User: The target is a TusA-related sulfurtransferase from Bacillales.

Target sequence: MQGARKEGNKAIIDVRERILNGEHPRNEIFDYVKEAPVGTIFEIHLPRRGQPIITGLESFGMNVIVDDMGPGHFRLTSVKLAEINASQTAESSNTKC

Starting nanobody, numbered sequentially: QVQLVETGGGLVQAGGSLRLSCAASGSGFIIYFMGWFRQAPGKEREFVATIRWSDGRTYYADSVKGRFTISRDNGKNMVYLQMHSLKPEDTAIYYCAAFVRWLSPGGRPDLYWGQGTQVTVSS

A model of the two together, with the target as the first chain:
């Protein structure tokens, strides 16, 4: 996905500029997580806390560490611990991330 | 800093057993999970098993389910991998991994790796 890169078992996903430009990459992030190997670390950079993304990742059985990095910067860190089945849906009730 | 040291690798015949151990040393962090990954020559590093530190819940790769058991000792920051019914395709360097949360502000949560221990399964 646009804004993602891999460093070994870590996927770094920075969507701050995309969200500030009016994009809503929430479902893109969820698809990326579902497709990633078990054991992948996700480091997700957001311009706001991003509760819909946090809630979705938690619905996949993932723990999410949230760090407030200062104005306009939140960092979510999580690890994929098990395969995510197609029946698991992380739909957010919020259409903006 | 966090340091991970694996022990228990070696040469074993197919059908045999080995037990790997890993100790996490250092201070200033809380472990979220520990686990094992492996890398065979010419292949990418692959997930084997993890154990979540908060509740001891375990997760396994399909290729090792029923043969491998991960366990832990919370008080010693140790994780173990008991391997049974070993096959030649289990031959790899086995890496201990720990996902930690730093207690200090600004610490970057990350997955930390040991140096690896060789497991060789002969037919």
């Amino acid at each position: 996905m646009q804004g993602a890169r891999k460093e070994g078992n870590k996927a770094i996903i920075d969507v701050r500029e995309r969200i500030l430009n009016g994009e809503h990459p929430r479902n893109e992030i969820f698809d990326y997580v579902k497709e990633a190997p078990v054991g992948t670390i996700f480091e997700i950079h957001l311009p706001r806390r991003g509760q819909p993304i946090i809630t979705g990742l938690e619905s996949f059985g993932m723990n999410v560490i949230v760090d407030d990095m200062g104005p306009g910067h939140f960092r979510l860190t999580s690890v994929k611990l098990a395969e995510i089945n197609a029946s698991q849906t992380a739909e957010s009730s919020n259409t903006k991330c | 800093q966090v340091q991970l040291v694996e022990t228990g690798g070696g040469l074993v015949q197919a059908g045999g057993s080995l037990r790997l151990s890993c100790a996490a040393s250092g201070s200033g962090f809380i472990i979220y999970f520990m686990g094992w990954f492996r890398q065979a020559p010419g292949k990418e590093r692959e997930f084997v098993a993890t154990i979540r530190w908060s509740d001891g819940r375990t997760y396994y790769a399909d290729s090792v389910k029923g043969r491998f058991t991960i366990s832990r000792d919370n008080g010693k920051n140790m994780v173990y991998l008991q391997m049974h019914s070993l096959k030649p395709e289990d031959t790899a360097i086995y890496y201990c991994a720990a996902f930690v949360r730093w207690l200090s502000p600004g610490g970057r949560p990350d997955l930390y790796w040991g140096q690896g221990t060789q497991v060789t399964v002969s037919s």

All structures and binding changes here are computational predictions, not observations.

The first design combines F33W in CDR1, Y59N in CDR2 and F99Y in CDR3. The starting nanobody can't be placed reliably on the target, so its contacts are unknown. What's the verdict?

Model: Unfavourable, with weaker predicted binding. The variant can't be placed either, so the comparison is tentative and no contact explains it.

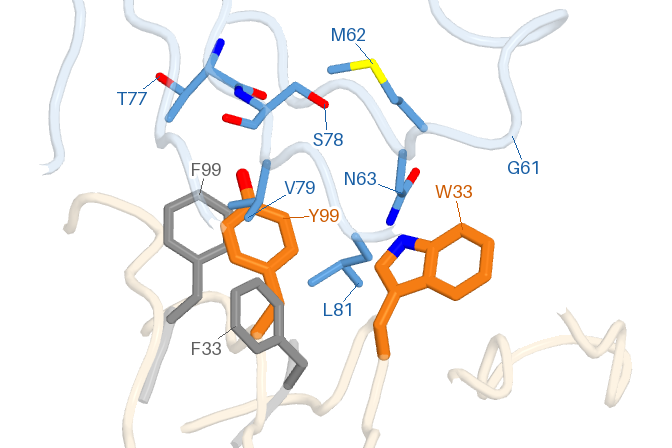
F99Y and F33W with target Asn63, Thr77, Val79 and Leu81, showing old side chains in gray, new ones in orange and target residues in blue. Dashes in these pictures mark polar contacts in a single prediction; some don't hold up in repeat predictions, and the text doesn't count them.

User: Choose one label for F99N, G107N and R108N, all in CDR3: beneficial, detrimental, or neutral.

Model: Detrimental, the prediction suggests. The loop loses an aromatic ring, a flexible glycine and a charge, but with no dependable pose the cause is unclear.

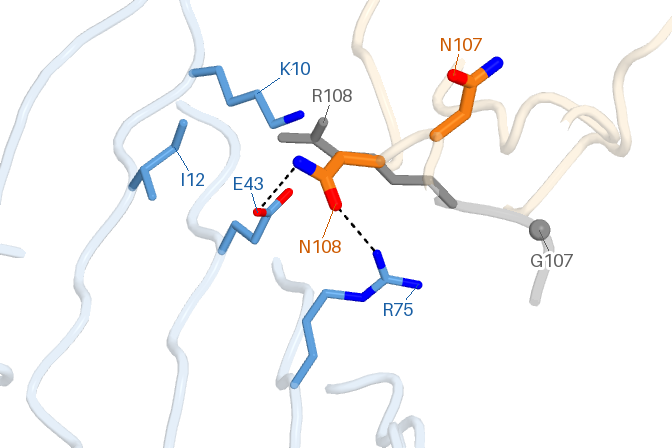
R108N and G107N with target Lys10, Glu43 and Arg75.

User: Does R57K in CDR2, with R108T and P109Y in CDR3, reduce binding?

Model: No, predicted binding holds about level. The placement remains uncertain, and the starting nanobody stays the parent.

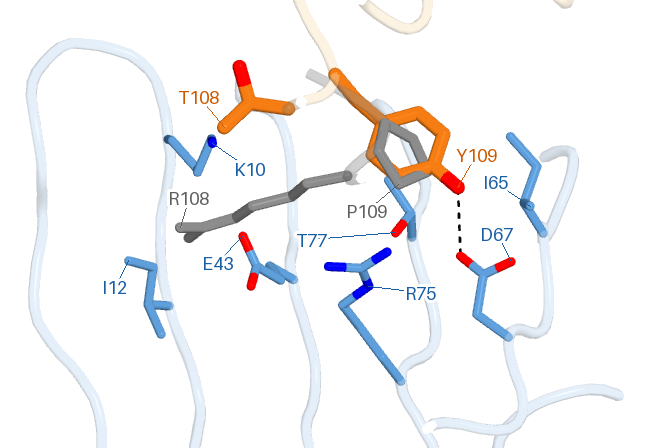
P109Y and R108T with target Lys10, Ile65, Arg75 and Thr77.

User: Explain what R52H and Y59Q in CDR2, plus L111D in CDR3, do to binding.

Model: They are predicted to impair it. Two largely hydrophobic side chains turn polar, though no trustworthy interface shows whether that matters.

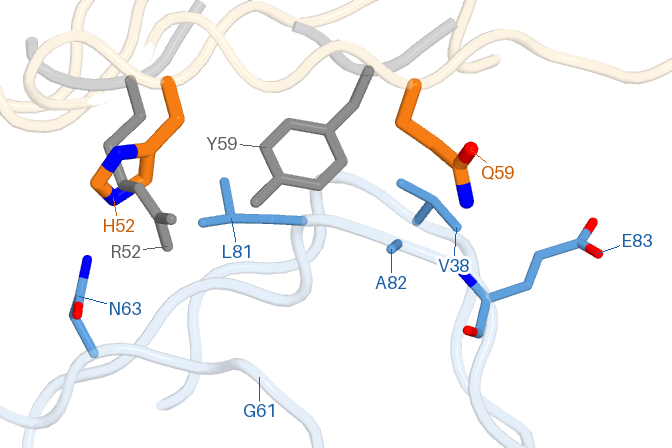
Y59Q and R52H with target Asn63, Leu81 and Ala82.

User: What's the verdict on F99K with G107Q?

Model: Unfavourable: computed binding weakens. CDR3 gains a charge and an amide, and the nanobody still finds no convincing position.

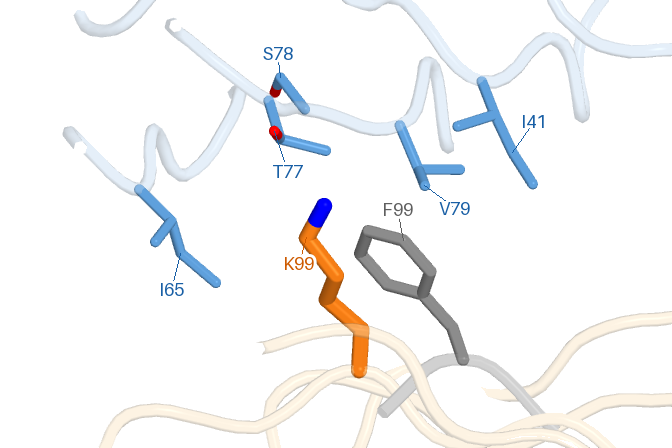
F99K with target Ile41, Ile65, Thr77 and Val79.

User: How would you label R52D in CDR2 with V100A and D110K in CDR3?

Model: Detrimental in the model. Two charges are reversed and a side chain shrinks, but the pose is too uncertain to supply a reason.

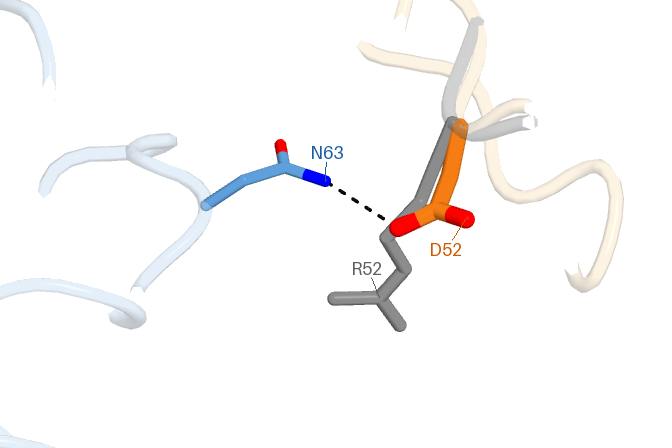
R52D with target Asn63, the old binder laid onto the new pose.

User: Do F33L in CDR1 and R52I in CDR2 reduce binding?

Model: No, they increase predicted binding, and a credible pose appears. Leu33 packs against the target's Leu81, while Ile52 grazes its Asn63 and Leu81. Compact aliphatic side chains may suit that hydrophobic spot, though neither substitution can be credited alone. This design becomes the parent.

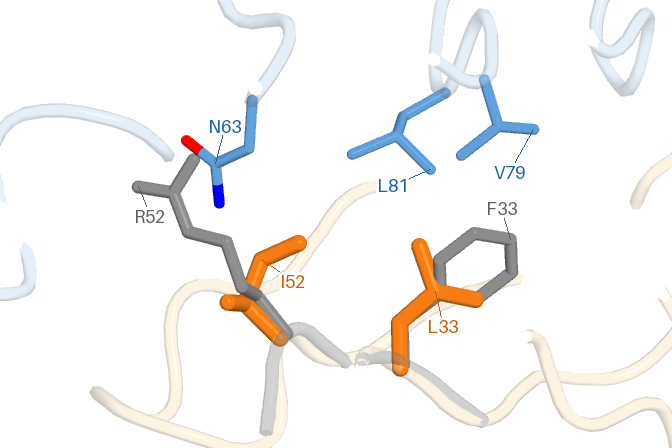
F33L and R52I with target Asn63, Val79 and Leu81, the old binder laid onto the new pose.

User: In this parent's CDR3, Phe99 rests on target Ile65, Thr77 and Val79, Gly106 brushes target Met69 and Arg75, and Leu111 lies against target Ile41. What do F99Y, G106E and L111Y do?

Model: They greatly impair predicted binding, and the pose becomes unreliable. All three add bulk or polarity, which may fit poorly against these largely hydrophobic strand residues.

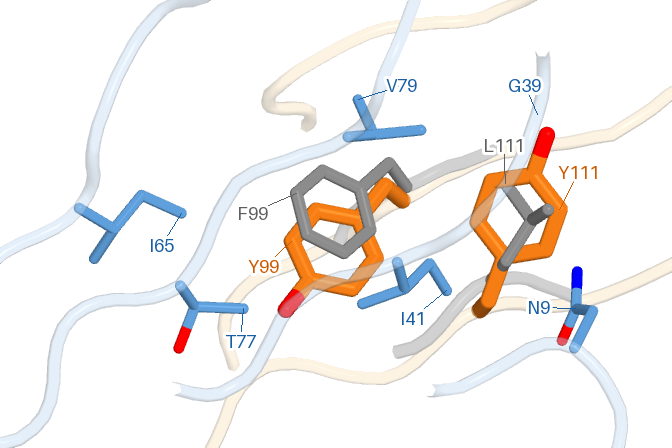
F99Y and L111Y with target Ile41, Ile65, Thr77 and Val79, the variant laid onto the earlier pose.

User: Arg101 forms a salt bridge with target Asp67. Arg108 pairs with target Glu7 and Glu43 and leans on its Arg75, close to like charges there and at its Lys10. Pro109 sits on target Ile65 and Thr77. What's the verdict on R101F, R108Y and P109W?

Model: Unfavourable, with weaker modelled binding and no dependable placement. Aromatic rings cannot replace the salt bridges, and they may also crowd CDR3.

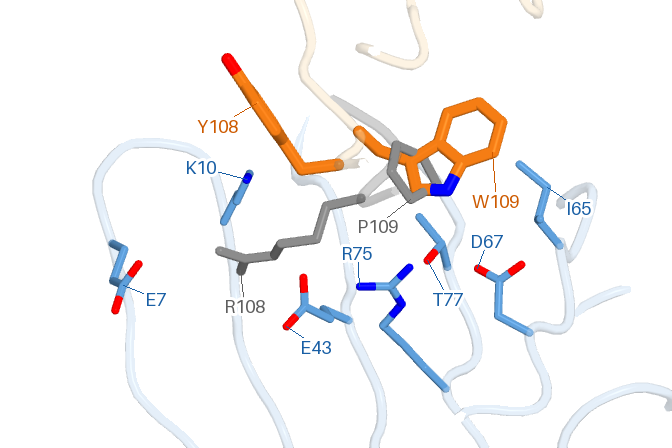
P109W and R108Y with target Glu7, Glu43, Ile65, Arg75 and Thr77.

User: Tyr32 in CDR1 contacts target Asn63 and Ile65. In CDR2, Thr50 contacts target Leu81, and Arg57 hydrogen-bonds to target Asn63. Which label fits Y32V, T50S and R57F?

Model: Beneficial, by prediction, and this becomes the parent. Val32 keeps both contacts, Ser50 only skims target Leu81, and Phe57 has no lasting partner.

Framework Phe37 moves from target Gly39 to Leu81, and Phe47 leaves target Val38. Tyr59 gains target Gly61, and Phe99 gains target Ser78. The substituted residues add no contacts, so this resettling may be the reason.

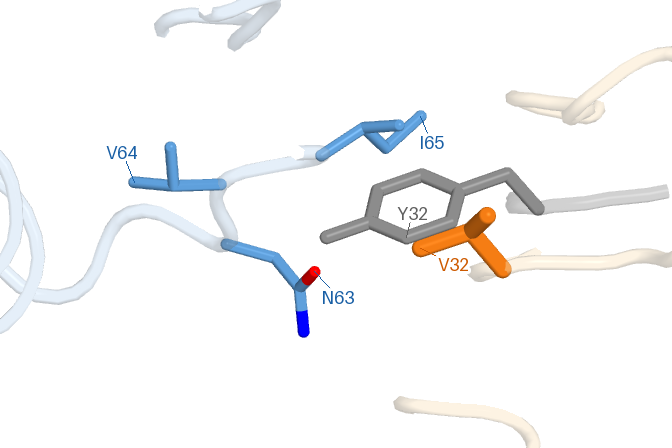
Y32V with target Asn63, Val64 and Ile65.

User: Phe99 now covers target Ile65, Thr77, Ser78 and Val79. Gly107 has a backbone hydrogen bond with target Arg75, and Asp110 a salt bridge with target Lys10. Do F99L, G107A and D110N reduce binding?

Model: Yes, predicted binding drops sharply. Ala107 keeps the hydrogen bond, but Leu99 retains only target Ile65, and Asn110 merely brushes target Lys10 and Ile41. The lost packing and salt bridge probably outweigh new contacts from Phe37 to target Gly39 and Arg108 to target Arg75.

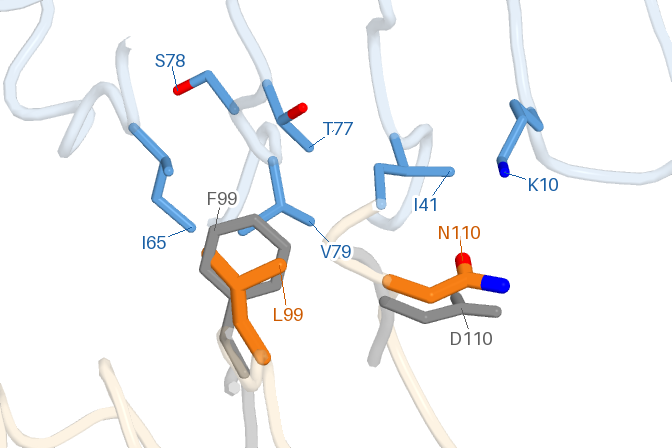
F99L and D110N with target Lys10, Ile41, Ile65 and Val79.

User: From the same parent, where Pro109 lies on target Ile65 and Thr77, explain what G107A, P109E and D110N do.

Model: They greatly enhance predicted binding, giving a new parent with a shifted pose. Glu109 takes over the salt bridge to target Lys10, despite sitting near the target's Glu43. Asn110 packs on target Ile65 and Thr77 and hydrogen-bonds to its Asp67, Arg75 and Thr77. Ala107 just reaches target Met69.

Framework Phe37, Arg45 and Phe47 engage target Gly39, Asn9 and Val38 respectively. Leu33 and Phe37 lose their packing on target Leu81, and Phe47 leaves target Ala82.

G107A and D110N were also in the previous design, so the difference lies in keeping Phe99, adding Glu109, or both. Moving the acid one position along plausibly frees Asn110 for its polar partners.

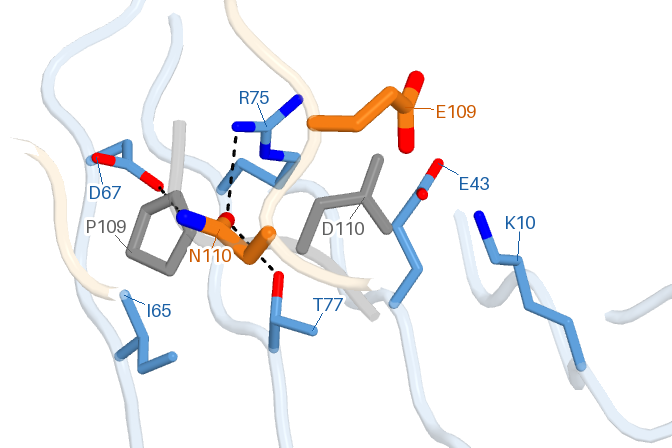
D110N and P109E with target Lys10, Asp67, Arg75 and Thr77, the old binder laid onto the new pose.

User: Leu33 now lightly touches target Asn63, Val79 and Leu81, Phe99 packs against target Ile65, Thr77 and Ser78, and Arg108 has a backbone hydrogen bond with target Arg75. What's the verdict on L33F, F99Y and R108G?

Model: Strongly unfavourable, with much weaker predicted binding. Phe33 packs on target Val79 and Leu81, and Gly108 keeps the backbone bond. Tyr99 lies on target Ile65, Thr77 and Val79 and hydrogen-bonds to the target backbone at Asn63, Thr77 and Ser78.

However, Val32 loses target Ile65, and Asn110 loses its bonds to target Asp67 and Arg75. The new contacts seem to come at the expense of more valuable ones.

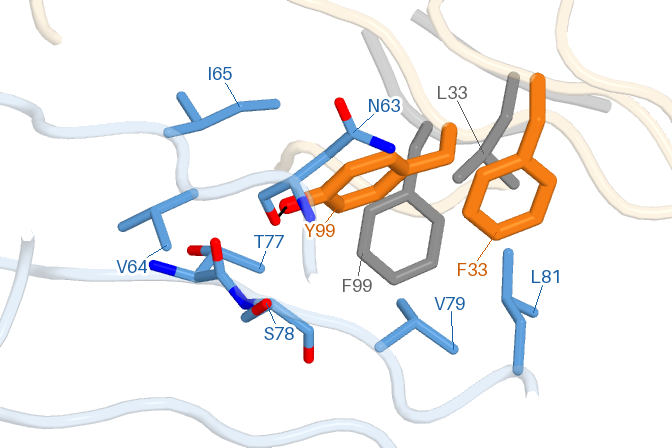
F99Y and L33F with target Asn63, Thr77, Ser78, Val79 and Leu81.

User: Ile52 grazes target Asn63 and Leu81, while Arg108 and Asn110 make the hydrogen bonds just described. Choose a label for I52D, R108T and N110K.

Model: Detrimental, by a large predicted margin. Asp52 hydrogen-bonds to target Asn63, but Thr108 only skims target Lys10, and Lys110 hardly reaches target Ile41.

The pose shifts, restoring the nanobody's earlier packing on target Leu81 and Ala82 while breaking the contacts of Val32 with target Asn63, Phe37 with target Gly39 and Arg45 with target Asn9. Losing the CDR3 hydrogen bonds is a likely cause.

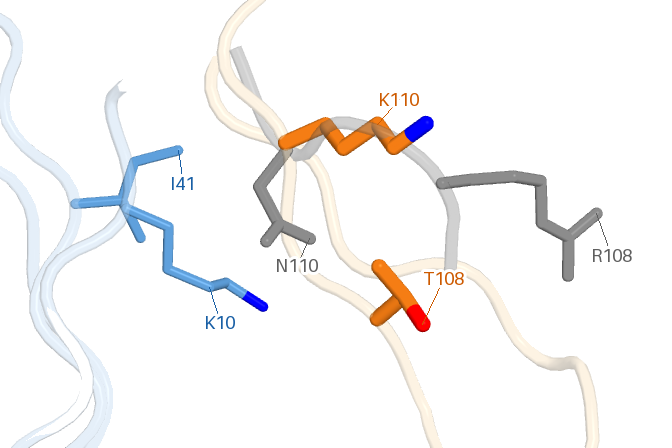
N110K and R108T with target Lys10 and Ile41, the old binder laid onto the new pose.

User: The parent's Asn110 bonds to target Asp67, Arg75 and Thr77, and Leu111 rests on target Ile41. Do N110D and L111I reduce binding?

Model: Yes, computed binding falls steeply, and the pose is no longer credible. Earlier parents accommodate Asp110, but with Glu109 present it may be pushed toward the target's Asp67, where it would be repelled and could not donate a side-chain hydrogen bond. The altered branching at 111 could also contribute.

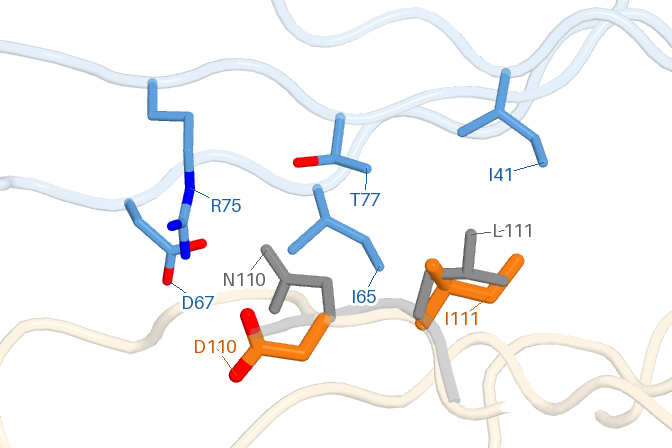
N110D and L111I with target Ile41, Asp67, Arg75 and Thr77, the variant laid onto the earlier pose.

User: Leu33 still has only light contacts, Phe99 sits on target Ile65, Thr77 and Ser78, and Ala107 brushes target Met69. Explain what L33P, F99I and A107L do.

Model: They enhance predicted binding, and this becomes the parent. Ile99 packs on target Ile41 and Val79, Leu107 settles against target Met69, and Pro33 just touches target Val79. Framework Trp113 gains target Asn9, while Asn110 leaves target Ile65. Better hydrophobic matching is a plausible reason, though no substitution is isolated.

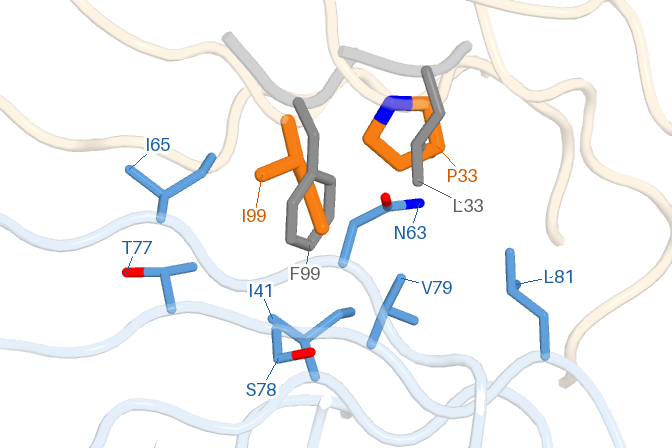
F99I and L33P with target Ile41, Ile65, Thr77 and Val79.

User: Ile52 skims target Asn63 and Leu81, Tyr59 lies on target Leu81 and Ala82, and Arg101 rests against target Ile65. What's the verdict on I52V, Y59F and R101L?

Model: Very unfavourable: predicted binding is far weaker, and the placement becomes uncertain. A methylene, a hydroxyl and a charge are lost, but the parent's contacts don't reveal which matters.

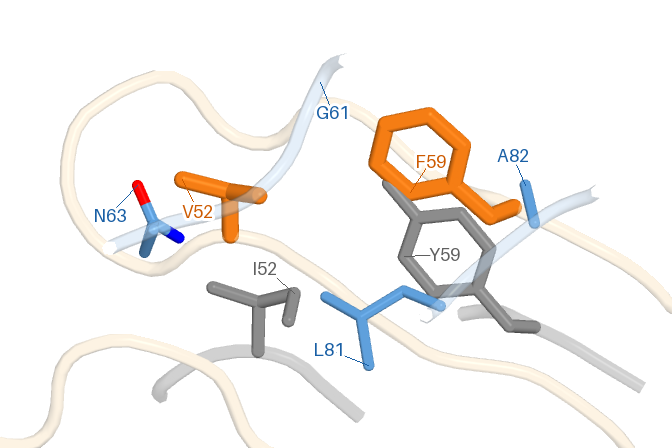
Y59F and I52V with target Asn63, Leu81 and Ala82.

User: Which design is best overall, and what does this target want?

Model: The best carries Y32V, F33P, T50S, R52I, R57F, F99I, G107L, P109E and D110N. Its modelled interface is confident, and its predicted binding is far better than the start's.

Its sequence: QVQLVETGGGLVQAGGSLRLSCAASGSGFIIVPMGWFRQAPGKEREFVASIIWSDGFTYYADSVKGRFTISRDNGKNMVYLQMHSLKPEDTAIYYCAAIVRWLSPGLRENLYWGQGTQVTVSS

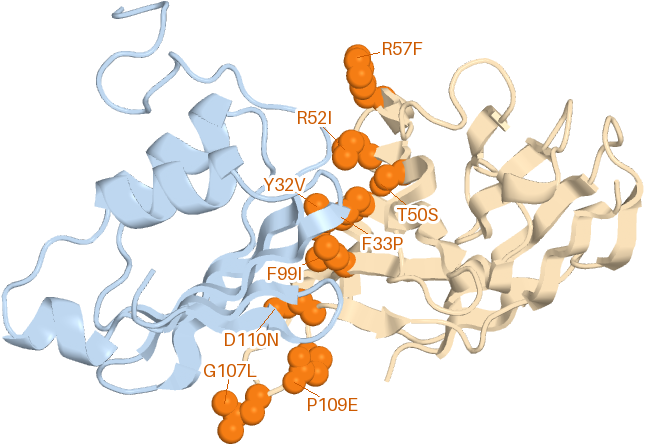
The whole final complex, with the target pale blue, the binder pale orange and side chains that differ from the start as orange spheres.

The predictions favor hydrophobic packing across the target's strands: Ile99 on target Ile41 and Val79, Leu111 on target Ile41, Leu107 on target Met69, and Val32 and Arg101 on target Ile65. Phe47, Ser50 and Tyr59 surround target Leu81, while framework Phe37, Arg45 and Trp113 meet target Asn9.

They also favor precisely placed polar groups in CDR3: an acid at 109 for target Lys10, a neutral amide at 110 for target Asp67, Arg75 and Thr77, and the backbone of 108 bonded to target Arg75.

Designs fare worse in the predictions when they put tyrosine or a more polar residue at 99, charge 110 once Glu109 is present, or replace Tyr59, Arg101 or Leu111. Since substitutions always come in groups, these are cautions about combinations rather than rules for single residues.